Scientist: The target is a cystatin domain-containing protein from Arachis: MRREYYVFCLLFALFITATMASHKEASGGLIADGLNPIKNLNDPHVVDIAQFAVTEHNKQSAAHLKLVKINNGYTQVVSGGINYSLLLSTFGGLSSRYEAIVFENNSQNSRKLISFRPLHD

The starting antibody Fv, with heavy (HC) and light (LC) chains each numbered sequentially, is: VH: QVQLQQSGPRLVRPSQTLSLTCAISGDSLSGSRFFVSWIRQSPSRGLEWLGRTLNNDPNFDDYAVSVKSRITVNPDTSRNQFTLQLNSVTPEDTALYYCARQDASDEKLLHVFQYWGQGTLVTVSS VL: QSALTQPASVSGSPGQSITISCTGTSSDVSRLDSISWYQQHPDKAPKVLLYEVSKRASGVSSRFSGSKSGNTASLTISGLQAEDQADYHCSSFVVNYGFVFGGGTKLTVL

Computed backbone of the complex, before any changes:
Amino acid sequence: MRREYYVFCLLFALFITATMASHKEASGGLIADGLNPIKNLNDPHVVDIAQFAVTEHNKQSAAHLKLVKINNGYTQVVSGGINYSLLLSTFGGLSSRYEAIVFENNSQNSRKLISFRPLHD
Amino acid sequence: QVQLQQSGPRLVRPSQTLSLTCAISGDSLSGSRFFVSWIRQSPSRGLEWLGRTLNNDPNFDDYAVSVKSRITVNPDTSRNQFTLQLNSVTPEDTALYYCARQDASDEKLLHVFQYWGQGTLVTVSS
Amino acid sequence: QSALTQPASVSGSPGQSITISCTGTSSDVSRLDSISWYQQHPDKAPKVLLYEVSKRASGVSSRFSGSKSGNTASLTISGLQAEDQADYHCSSFVVNYGFVFGGGTKLTVL
Repeated sequence: MRREYYVFCLLFALFITATMASHKEASGGLIADGLNPIKNLNDPHVVDIAQFAVTEHNKQSAAHLKLVKINNGYTQVVSGGINYSLLLSTFGGLSSRYEAIVFENNSQNSRKLISFRPLHD
Repeated sequence: QVQLQQSGPRLVRPSQTLSLTCAISGDSLSGSRFFVSWIRQSPSRGLEWLGRTLNNDPNFDDYAVSVKSRITVNPDTSRNQFTLQLNSVTPEDTALYYCARQDASDEKLLHVFQYWGQGTLVTVSS
Repeated sequence: QSALTQPASVSGSPGQSITISCTGTSSDVSRLDSISWYQQHPDKAPKVLLYEVSKRASGVSSRFSGSKSGNTASLTISGLQAEDQADYHCSSFVVNYGFVFGGGTKLTVL
């Protein structure tokens, strides 16, 4: 139930983003894609989100990844909070780079790892 | 077993390039994944990490902000050697310079300076 | 001005236990999971004692132990011996910044 709810919210957010992108093309760029670049990747909150993603992934998968760098990131406002989409460089896995998606609620008192997947090198 | 032997000049003039070499013995560079870091020590700054390179992957090269515009760390895997180059030196670069090795094959040791060179005292002065 | 703060000096008598602290002074260094400790005798290179807070390096006596609470990591030396007189450094990896060292602590054995 809870995982299906988060997946449903993400699909809904993606639908809104696709609708906004289609409208942007029709109206000459008036509508953004709903992803906001993170300007300061050294922001302690962003670093804490990235470290949460790696720690939670390690726990769920019995893995031993270590976070080395946050290469890029975006935020997206969704129902009930914010999704952080982060591109991470790590050691200890089959890939050196991963995409992590973390949901943080509006009160900033709970976090959920939504997705953690390898990228091809 | 693994040993790091440093070499290079002890005196460098201001504005010149400081160049130091770290030779690694007791293990093959091509057979292991490891970082070589350069760390310097002075009475005023203590231990200061300068930068590192991974022995077969420059994507993980990283340098301290304080020296990033002036520094290069280069592997020579054919000779089991690593070279520090620090450009445009000033008297504030006077320090005892160490190379150190970090094992990148074990994630527990990734951030550990496990093996150290003997140190090279470099004076930057006219 | 280090992001890791250590006391400048500590002292103890043979047989006592002493503790050296290492405190992260900024939000960037408040996570201390990668703390390592190094011993440095005069005119010698540093030698790793502990890594990942509490894990001992190969060949290091069980008299050396480590712990963490909040933003502070601690090195404890039990059964203090004369040869423990040295400088002690903590170090941590900081994501997107690199490695930081504490200012060092001189241990005197009286």

Colleague: All structures and effects on binding here are computed, not measured.

Scientist: What does LC Phe93 to Val, in CDR-L3, do?

Colleague: Predicted binding is much weaker. Phe93 rests against target Val68, and with valine the antibody cannot be placed reliably. The shorter side chain probably fails to reach that hydrophobic partner. The starting sequence remains the working design.

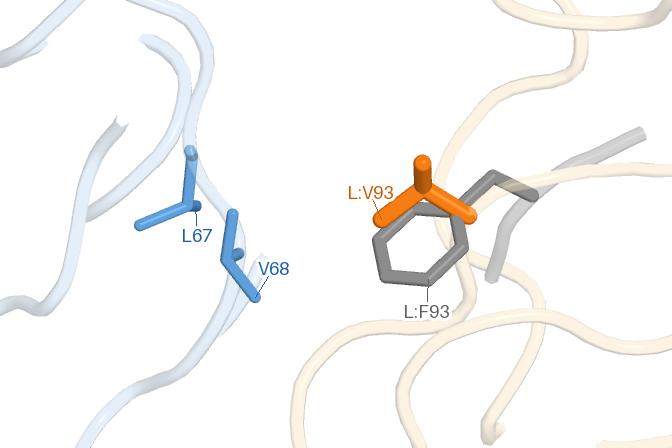
LC Phe93 (gray) to Val (orange), with target Leu67 and Val68 in blue. The close-ups each come from a single predicted structure, whose polar contacts are dashed; the text counts only contacts that most of the models share.

Scientist: And HC Leu110 to Ser, in CDR-H3?

Colleague: That variant is predicted to bind more tightly and becomes the working design. Leucine contacts target Lys66 and Phe91; serine keeps only Phe91. HC Arg33, Leu54 and Phe60 lose their packing against target Phe91, while LC Val95 gains target Val47 and LC Asn96 gains target Lys69. Removing bulk may let the antibody settle in a way that suits CDR-L3.

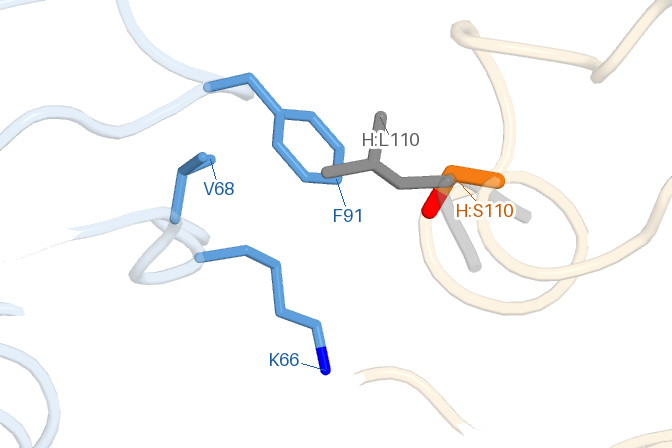
HC Leu110 to Ser, with target Lys66, Val68 and Phe91.

Scientist: What about HC Ser110 to Gly?

Colleague: Predicted binding is essentially unchanged, so serine stays. Where serine leans on target Phe91, glycine only grazes it and Lys66, but HC Asp62 gains a salt bridge to target Lys69. Small size seems to matter more here than the hydroxyl, though the new bridge could be offsetting a loss.

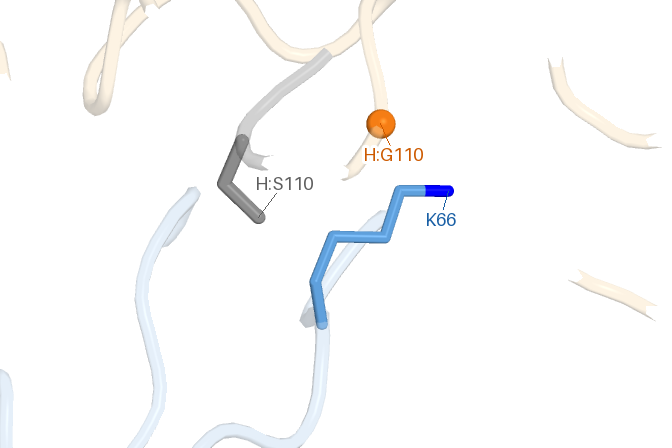
HC Ser110 to Gly near target Lys66, with the previous binder overlaid on the new pose.

Scientist: How does LC Phe93 to Val fare with HC Ser110 present?

Colleague: It is again strongly disfavored by the calculation. Phe93 still covers target Val68 in the working design, and valine again yields no dependable complex. The ring appears important in both backgrounds and is kept.

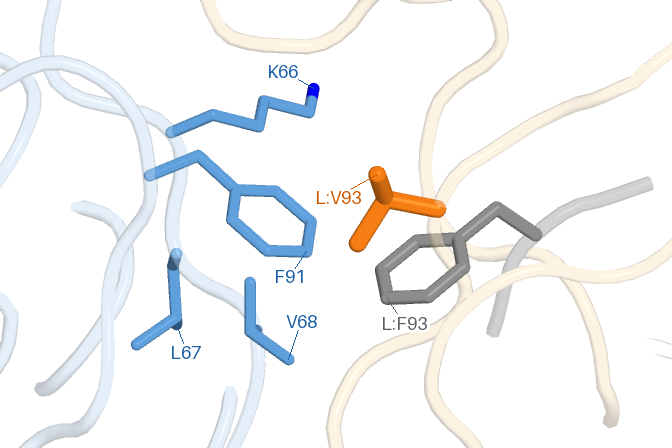
LC Phe93 to Val, with target Lys66, Leu67, Val68 and Phe91.

Scientist: What happens with LC Val95 to Tyr, in the same loop?

Colleague: Predicted binding is sharply reduced, and valine stays. It nestles against target Val47 and Leu67, both hydrophobic, whereas the tyrosine variant has no trustworthy binding geometry. A large ring plausibly overcrowds this spot.

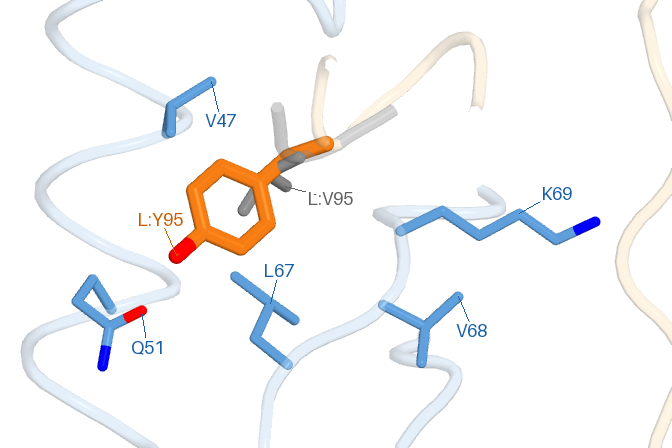
LC Val95 to Tyr, with target Val47, Gln51, Leu67, Val68 and Lys69.

Scientist: And next door, LC Asn96 to Ser?

Colleague: This variant is predicted to bind far more weakly and is dropped. Asn96 hydrogen-bonds to target Asn42 and to the backbone of target Leu41 and Ile70. It also pairs backbone to backbone with target Val68 and lies against Lys69. Serine leaves the complex uncertain, probably because its short hydroxyl side chain cannot span the partners that the amide links.

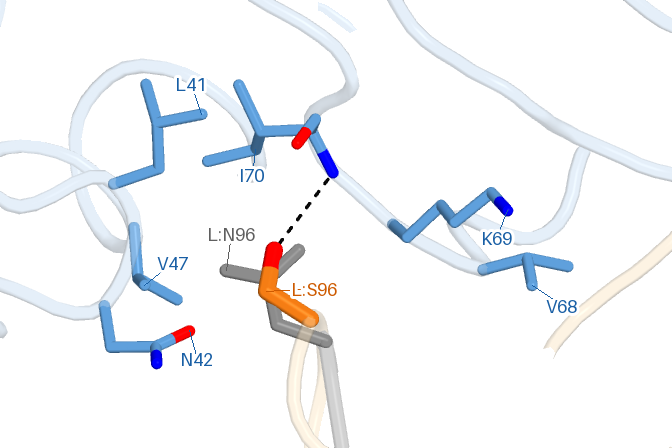
LC Asn96 to Ser, with target Leu41, Asn42, Val68, Lys69 and Ile70.

Scientist: What does LC Val95 to Glu give?

Colleague: Much weaker predicted binding, so valine is retained. No reliable arrangement emerges to replace its packing with target Val47 and Leu67. Burying a charge there is likely costly. Together with tyrosine, this suggests a site for something compact and nonpolar.

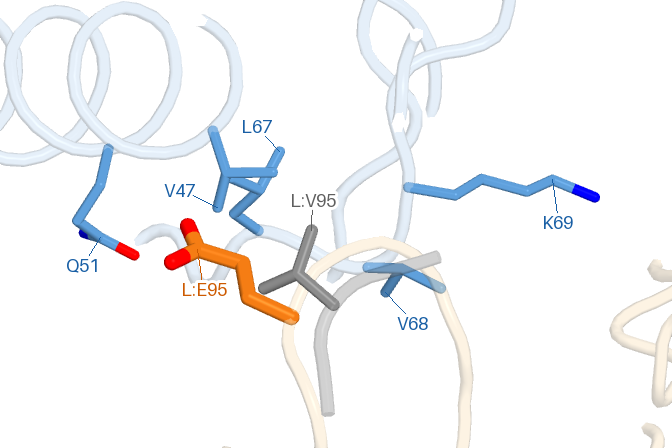
LC Val95 to Glu, superimposed on the earlier design's pose, with target Val47, Gln51 and Leu67 to Lys69.

Scientist: How about HC Phe60 to Trp, in CDR-H2?

Colleague: Predicted binding is improved, and the mutation joins the working design. Phenylalanine only skims target Thr90 and Ser96. Tryptophan packs against target Val68 and hydrogen-bonds to the Thr90 backbone. Its larger ring system offers extra reach and an NH donor, which may explain the gain.

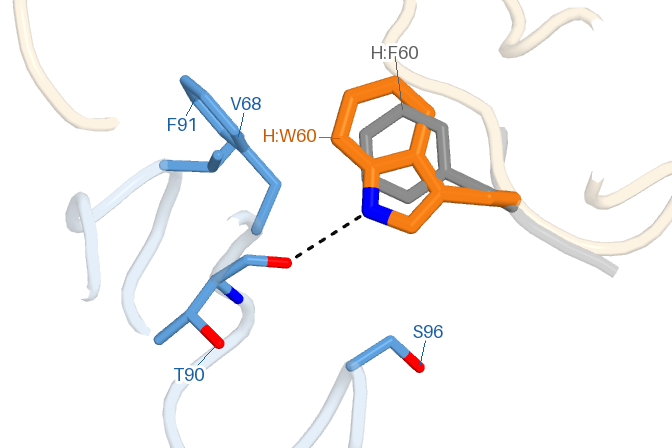
HC Phe60 to Trp, with target Val68, Thr90, Phe91 and Ser96.

Scientist: What is the effect of LC Asn96 to Leu?

Colleague: The calculation heavily disfavors it, so asparagine remains. Leucine is similar in size, but its side chain cannot make the hydrogen bonds to target Leu41, Asn42 and Ile70, and no convincing complex results. Taken with serine, this implies that both reach and polarity matter.

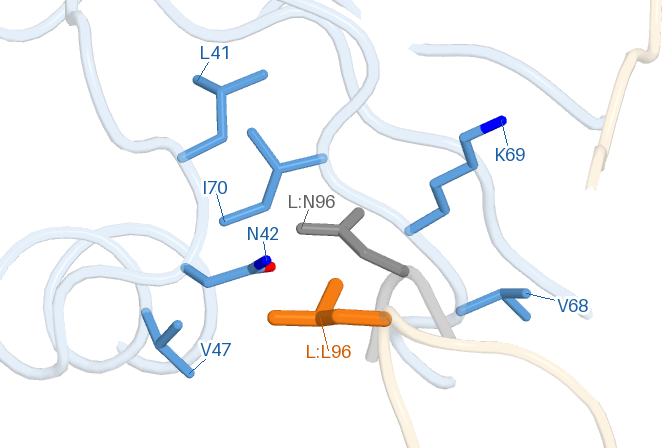
LC Asn96 to Leu, with target Leu41, Asn42, Val68, Lys69 and Ile70.

Scientist: And HC His111 to Asp, in CDR-H3?

Colleague: Predicted binding is much stronger, and Asp111 is carried forward. Histidine has no consistent target contact, and aspartate only brushes target Lys66, so contacts alone do not explain so large a gain. Attraction between the carboxylate and the positive lysine is one possibility, since it needs no close packing.

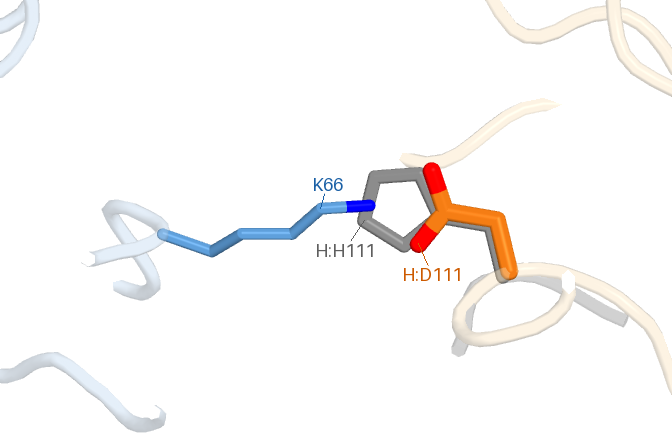
HC His111 to Asp, with target Lys66.

Scientist: What follows from HC Asp111 to Tyr?

Colleague: The variant is predicted to bind much more weakly, and aspartate stays. Tyrosine actually makes fuller contact with target Lys66 than aspartate does. Like histidine, however, it lacks a negative charge, which supports the idea that charge outweighs packing here.

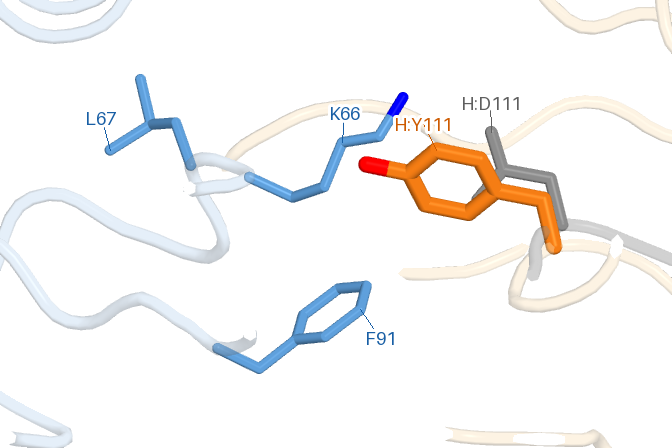
HC Asp111 to Tyr, with target Lys66, Leu67 and Phe91.

Scientist: How does LC Tyr97 to Phe, in CDR-L3, compare?

Colleague: Predicted binding is about the same, and the working design keeps tyrosine. Both rings lie against target Asn42, but only tyrosine hydrogen-bonds to it. HC Asp62 also loses contact with target Val68. Apparently neither loss costs much, perhaps because water can replace that hydrogen bond.

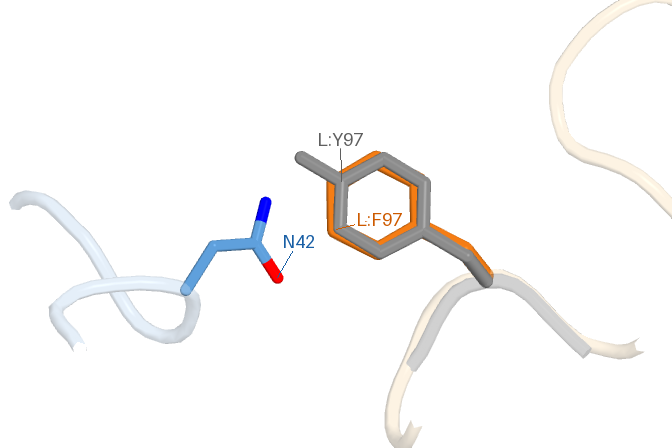
LC Tyr97 to Phe, with target Asn42.

Scientist: What about HC Phe35 to Tyr, in CDR-H1?

Colleague: Predicted binding is greatly reduced, so phenylalanine stays. Either ring meets target Phe91, and HC Ala104 gains contact with it too. However, HC Trp60 loses its hydrogen bond to target Thr90, and HC Asp62 leaves target Val68. The added hydroxyl may fit poorly in this nonpolar patch and shift the neighboring loop.

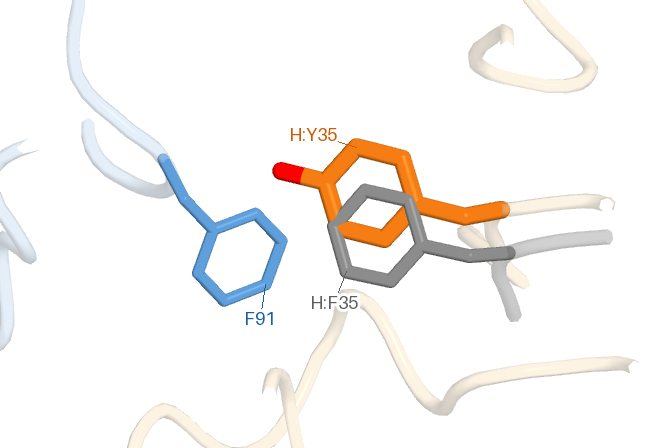
HC Phe35 to Tyr, with target Phe91.

Scientist: And HC Asp106 to Pro, in CDR-H3?

Colleague: Predicted binding is weaker, and the mutation is set aside. Aspartate makes no lasting target contact, while proline lightly touches target His64. Again, HC Trp60 loses its bond to target Thr90 and HC Asp62 its contact with target Val68. Proline may reshape the loop, or the lost charge may matter; the contacts cannot settle which.

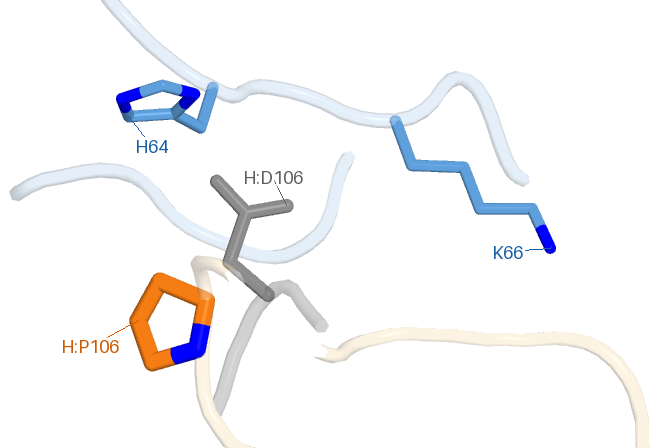
HC Asp106 to Pro, with target His64 and Lys66.

Scientist: Which design comes out best overall?

Colleague: The one combining HC Leu110 to Ser, Phe60 to Trp and His111 to Asp, with the LC unchanged. It is predicted to bind far more tightly than the starting design, and its interface is modelled with confidence: VH: QVQLQQSGPRLVRPSQTLSLTCAISGDSLSGSRFFVSWIRQSPSRGLEWLGRTLNNDPNWDDYAVSVKSRITVNPDTSRNQFTLQLNSVTPEDTALYYCARQDASDEKLSDVFQYWGQGTLVTVSS VL: QSALTQPASVSGSPGQSITISCTGTSSDVSRLDSISWYQQHPDKAPKVLLYEVSKRASGVSSRFSGSKSGNTASLTISGLQAEDQADYHCSSFVVNYGFVFGGGTKLTVL

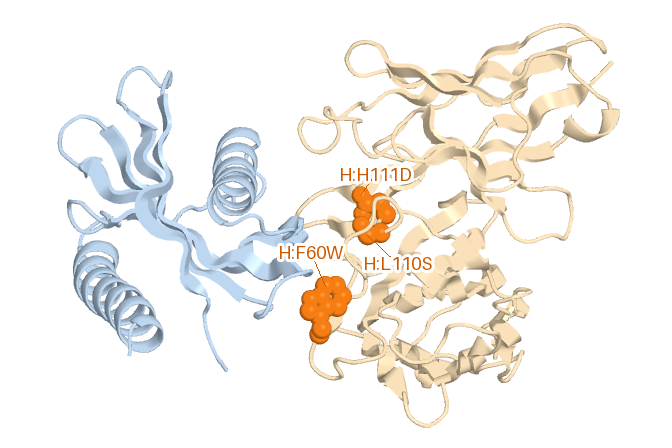
The whole final complex, with the target pale blue, the antibody pale orange and the mutated side chains as orange spheres.

Scientist: So what does this target want from a binder?

Colleague: The predictions favor a CDR-L3 fitted closely to the target strand around Val68. That means a ring at LC Phe93 against target Val68, compact nonpolar LC Val95 against target Val47 and Leu67, and the LC Asn96 amide linking target Leu41, Asn42 and Ile70. LC position 97 accepts either Tyr or Phe beside target Asn42.

Around target Phe91, they favor nonpolar HC Phe35, a small residue at HC position 110, and HC Trp60, which also bonds to the target's Thr90 backbone. Near target Lys66, which HC Ser110 hydrogen-bonds in the final model, they favor acidic HC Asp111.

They argue against shrinking LC Phe93, adding bulk or charge at LC Val95, replacing the LC Asn96 amide, putting tyrosine at HC position 35 or 111, and placing proline at HC position 106.